Scientist: The target is a phage tail assembly protein from Herbaspirillum.

Target sequence: MENTTQTTLHGEFKHGMTAGKPKKTHMDFVVREATTMDMLEAEMEASTATPLNFNTHMAARQLVRVGDYEGPFTFSMVAKLHREDWAILRKAILEVNEKGEDEPAAEQTD

Starting binder: STYRERFLRSLDRVIRPYEDPRIRDLLKRARKKLARDSELMRRYATRIAEAVFDDNDDRLIRILEEALRE

Colleague: Every structure and binding effect we discuss is a computational prediction, not a measurement.

Scientist: In the first round, what does N56D do to binding?

Colleague: Nothing notable; predicted binding holds steady. The starting design has no reliable placement on the target, and the new Asp56, in a binder loop, makes no lasting contact. The starting design remains the parent, the one we build on.

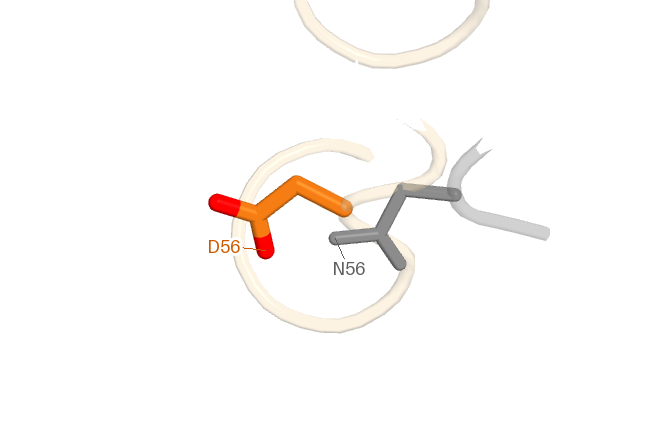
N56D, with the old side chain gray and the new one orange; target residues, blue when shown, are too distant to appear. In every panel, a dashed line is a polar contact in that particular model; the text goes by what most predictions agree on, which may be fewer bonds.

Scientist: Does P17G cost us anything in binding?

Colleague: No, it brings a large predicted gain and becomes the parent. The binder now settles into a defined position, although Gly17, in helix 1, only grazes target Lys21. That contact hardly explains the gain; removing proline's rigid ring may let the helix adopt a shape that fits the target.

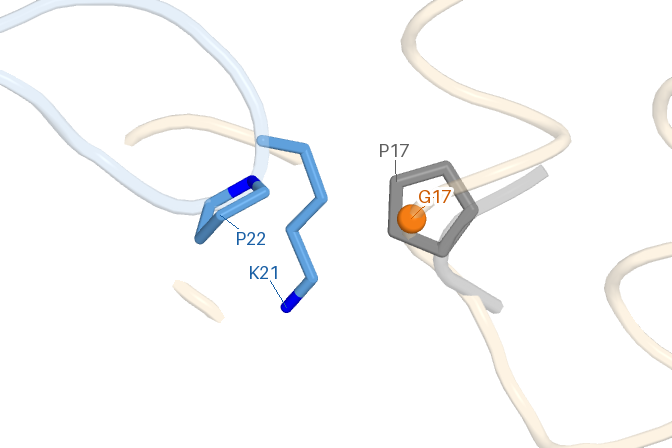
P17G, with target Lys21 and Pro22.

Scientist: With Gly17 in place, does N56D undermine what the parent does well?

Colleague: Yes, it severely undermines predicted binding, so Asn56 stays. Neither side chain keeps contact with the target. Elsewhere, binder Phe53 loses its packing against target Lys23, while binder Ser10 gains a hydrogen bond to the backbone of target Glu70. The damage seems indirect, perhaps through a change in the loop.

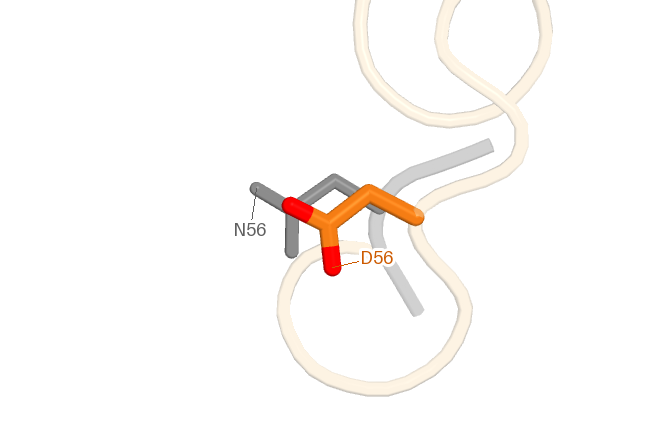
N56D, with no target residue near enough to show.

Scientist: I'm curious whether R6K leaves the target bound more firmly than the parent does.

Colleague: No, far less firmly, by prediction. Arg6, in binder helix 1, forms a salt bridge with target Glu2 and rests against target Val64 and Glu70. With lysine, no convincing arrangement emerges. The charge is preserved, so arginine's reach or its broad, flat tip probably matters.

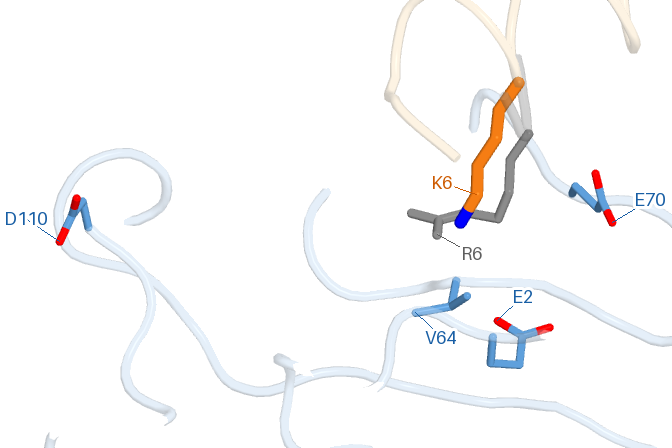
R6K, with target Glu2, Val64, Glu70 and Asp110.

Scientist: Does S10R make the binder stickier?

Colleague: No, it is predicted to be much less sticky. Ser10, in binder helix 1, hydrogen-bonds to the backbone of target Gly71, whereas the arginine variant has no dependable placement. A long, charged side chain probably cannot fit where the helix runs so close to the target's loop.

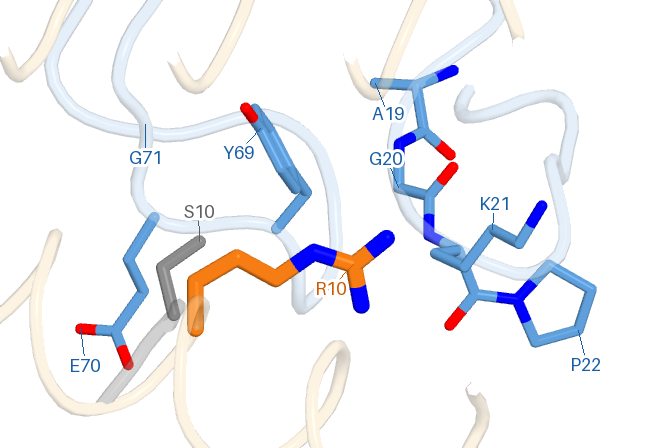
S10R laid onto the parent's pose, with target residues including Lys21, Tyr69, Glu70 and Gly71.

Scientist: What does S10D do to binding?

Colleague: It greatly weakens predicted binding. Binder Asp10 lies against target Gly71 and Pro72 but lacks serine's hydrogen bond, plausibly because a carboxylate has no hydrogen to donate. The binder also shifts. Its Arg6 leaves target Val64 and Glu70 to hydrogen-bond with the backbone of target Arg61 and Leu63, and its Tyr3 trades a backbone hydrogen bond with target Glu2 for packing against Arg61.

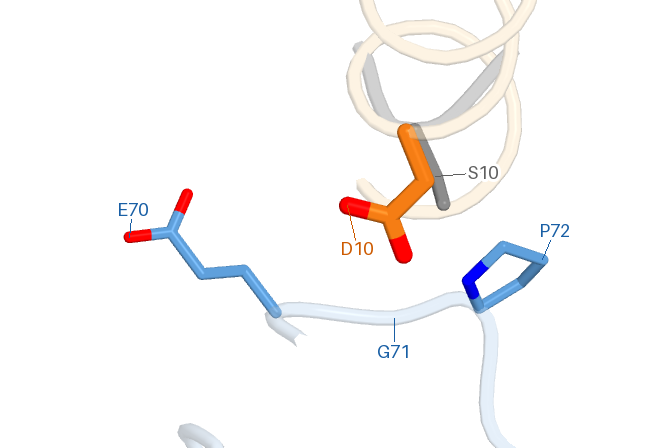
S10D, with the parent laid onto the new pose beside target Glu70, Gly71 and Pro72.

Scientist: Does R6Q cost us any binding?

Colleague: Yes, the predicted loss is large. Binder Arg6's contacts with target Glu2, Val64 and Glu70 give way to an uncertain placement. Glutamine is polar but shorter and neutral, and like lysine it lacks the guanidinium group this site appears to favor.

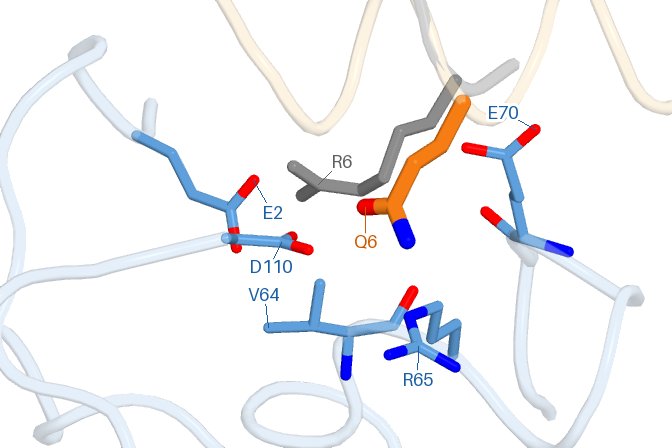
R6Q laid onto the parent's pose, with target Glu2, Val64, Arg65, Glu70 and Asp110.

Scientist: Does V52R undermine the parent's hold?

Colleague: Yes, badly, in the prediction. Val52, in binder helix 3, nestles against target Lys21, and with arginine the binder finds no clear seat. Valine can lie along lysine's hydrocarbon stem, while arginine likely brings unwelcome bulk and positive charge to a lysine-rich loop. The parent still carries only P17G.

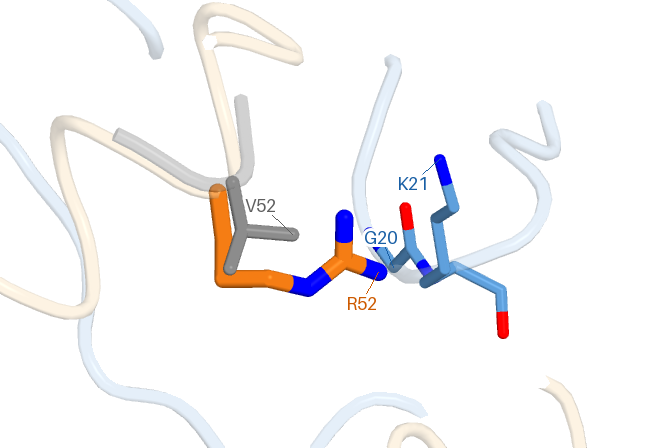
V52R laid onto the parent's pose, with target Gly20 and Lys21.

Scientist: I wonder whether S10T leaves the target more firmly bound.

Colleague: Yes, more firmly, as modelled, and it joins P17G in the parent. Binder Thr10 keeps the hydrogen bond to the backbone of target Gly71 and adds packing against target Tyr69 and Gly71. Threonine retains the hydroxyl, and its extra methyl probably fills a small gap. Elsewhere, the backbone of binder Val52 gains a hydrogen bond to target Lys23, while that of binder Tyr3 loses its bond to target Glu2.

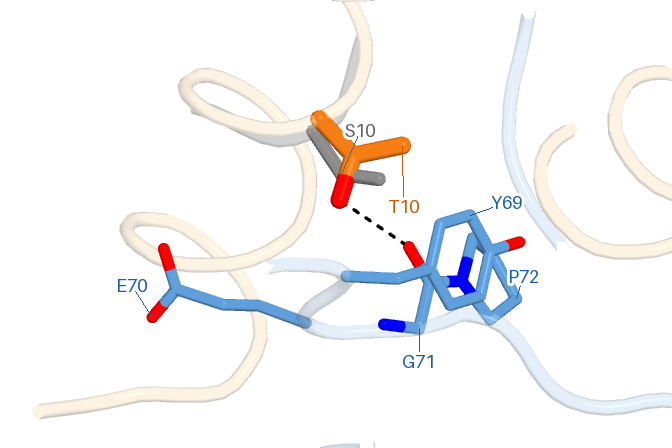
S10T, with target Tyr69, Glu70, Gly71 and Pro72.

Scientist: Does S1I make this new parent stickier?

Colleague: No, it is expected to be less sticky. Ser1, at the binder's amino terminus, hydrogen-bonds to target Asp110 through both backbone and side chain. Isoleucine merely brushes target Asn3, Thr4 and Glu70. Losing the hydroxyl probably releases this end from its acidic partner.

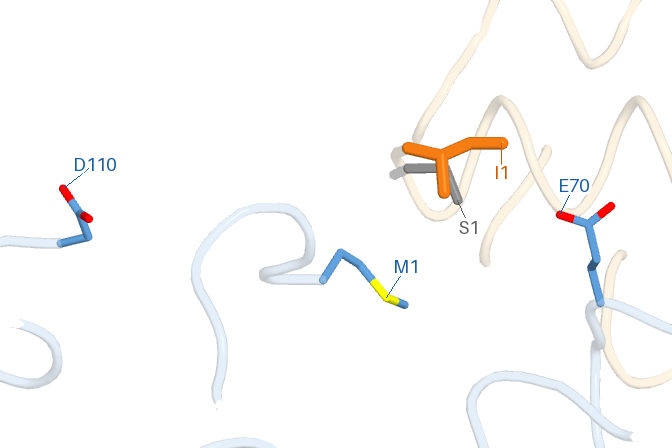
S1I, with target Met1, Glu70 and Asp110.

Scientist: What does R9K do to binding?

Colleague: It weakens predicted binding. In binder helix 1, Lys9 keeps arginine's salt bridge with target Glu70 and also leans against that residue. However, binder Arg6 loses its packing with target Val64. Binder Val52 exchanges its hydrogen bond to target Lys23 for packing against target Lys21, and binder Phe53 picks up target Thr18. These mixed changes give no single cause, but keeping the salt bridge is apparently not enough.

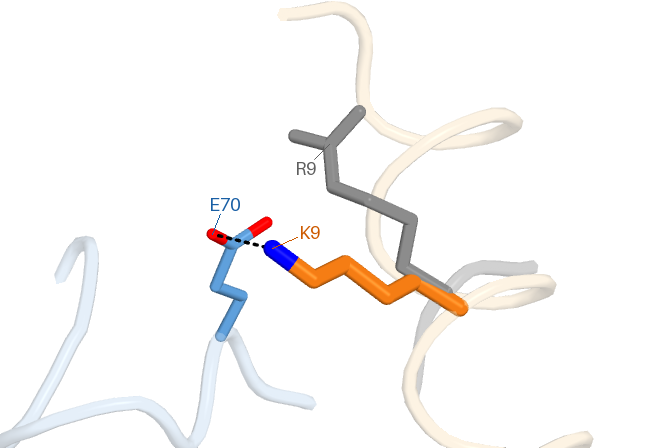
R9K, with target Glu70.

Scientist: Does R6Q cost anything now that the binder has Thr10?

Colleague: Yes, predicted binding falls sharply. In this parent, Arg6 rests against target Val64 and Glu70 without the salt bridge to target Glu2, yet glutamine again leaves the binder's position unresolved. That suggests arginine's packing matters in its own right.

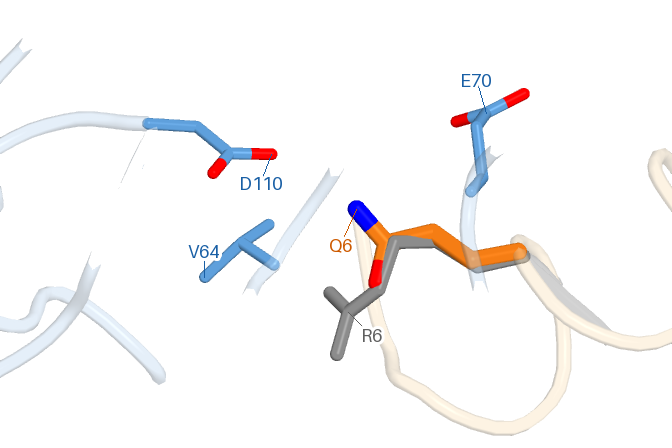
R6Q laid onto the parent's pose, with target Val64, Glu70 and Asp110.

Scientist: Does T46V undermine what the parent does well?

Colleague: No, it keeps pace in the prediction, though it is not carried forward. In binder helix 3, threonine and the similarly shaped valine both just skim target Pro72 and Thr74, so the hydroxyl seems dispensable here. The backbone hydrogen bond from binder Val52 to target Lys23 disappears without evident penalty.

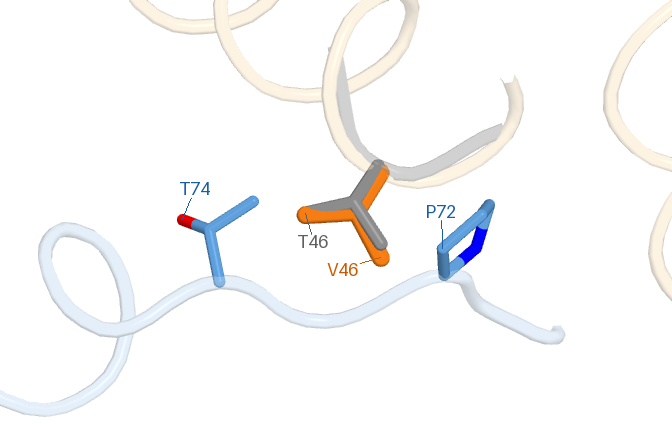
T46V, with target Pro72 and Thr74.

Scientist: I'm curious whether A67V holds the target more firmly than the parent does.

Colleague: No, about as firmly, by prediction, so Ala67 stays. This position in binder helix 4 has no persistent target contact with either residue, which probably explains the tolerance. Binder Val52 again loses its hydrogen bond to target Lys23.

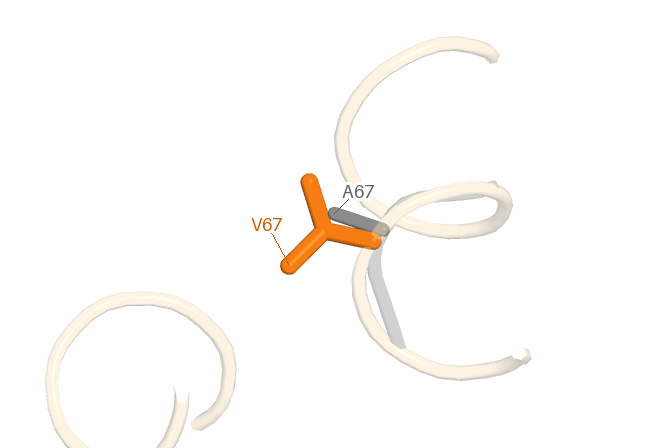
A67V, with no target residue near enough to show.

Scientist: Does A49K make the binder stickier?

Colleague: No, far less sticky, as computed. Ala49, in binder helix 3, sits against target Pro72, and the lysine variant has no trustworthy placement. A methyl group suits close contact with proline's nonpolar ring, whereas a long, charged chain probably pushes the surfaces apart.

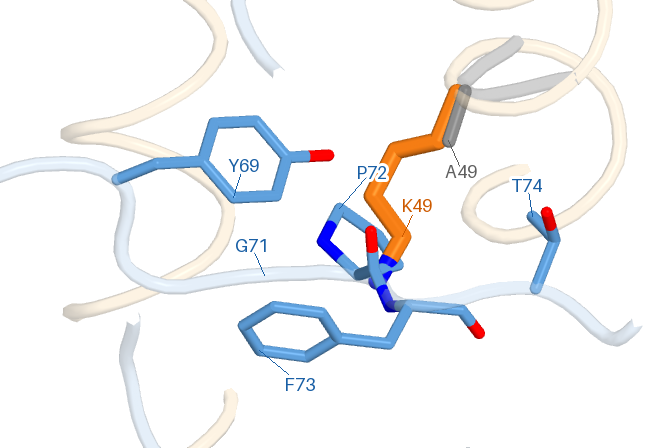
A49K laid onto the parent's pose, with target Tyr69, Gly71, Pro72, Phe73 and Thr74.

Scientist: What does R13N do to binding?

Colleague: Nothing notable; predicted binding holds, and the parent is unchanged. Arg13, in binder helix 1, hydrogen-bonds to the backbone of target Asp68 and forms a salt bridge with target Glu70. Asparagine gives up both and scarcely reaches target Lys21, and binder Val52's bond to target Lys23 goes too. The contacts don't explain why this costs so little.

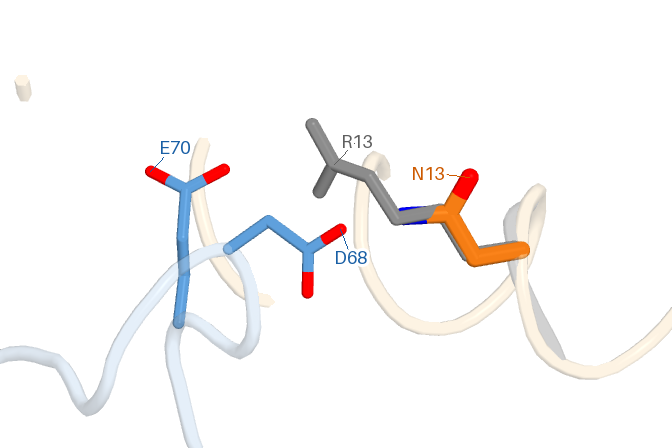
R13N, with target Asp68 and Glu70.

Scientist: Which design comes out best overall?

Colleague: The one carrying P17G/S10T, which is predicted to bind far better than the start, with a confidently modelled interface.

Its sequence: STYRERFLRTLDRVIRGYEDPRIRDLLKRARKKLARDSELMRRYATRIAEAVFDDNDDRLIRILEEALRE

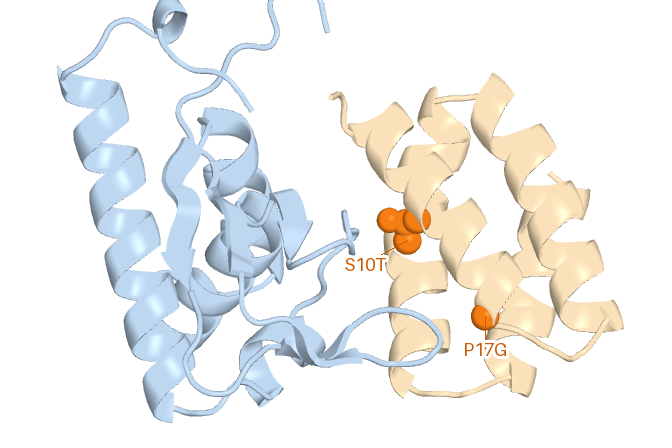
The whole final complex, with the target pale blue, the binder pale orange and the P17G/S10T substitutions as orange spheres.

Scientist: So what does this target want from a binder?

Colleague: The predictions favor a close fit against the target loop from Tyr69 to Pro72. On binder helix 1, that means a small hydroxyl-bearing residue at position 10, preferably threonine, to bond with the backbone of target Gly71. It also means arginines at 6 and 9 beside target Glu70, and glycine over proline at 17. Binder Phe7 and the small Ala49 cover target Pro72, while binder Ser1 offers hydrogen bonds to target Asp110.

A second patch centers on target Lys21 and Lys23. Binder Val14 and Tyr18 lie against Lys21, binder Asp55 pairs with both lysines, and binder Phe53 touches target Lys23, Ser76, Met77 and Lys80. Like Phe7, these binder residues go unvaried, so their value is inferred from contacts alone.

The predictions disfavor long, positive side chains at binder positions 10, 49 and 52, aspartate at 10 or, in the Gly17 background, at 56, and isoleucine at 1. They also disfavor glutamine at 6 and even the conservative lysine at 6 or 9. Positions 13, 46 and 67 tolerate the substitutions tried, with no predicted gain.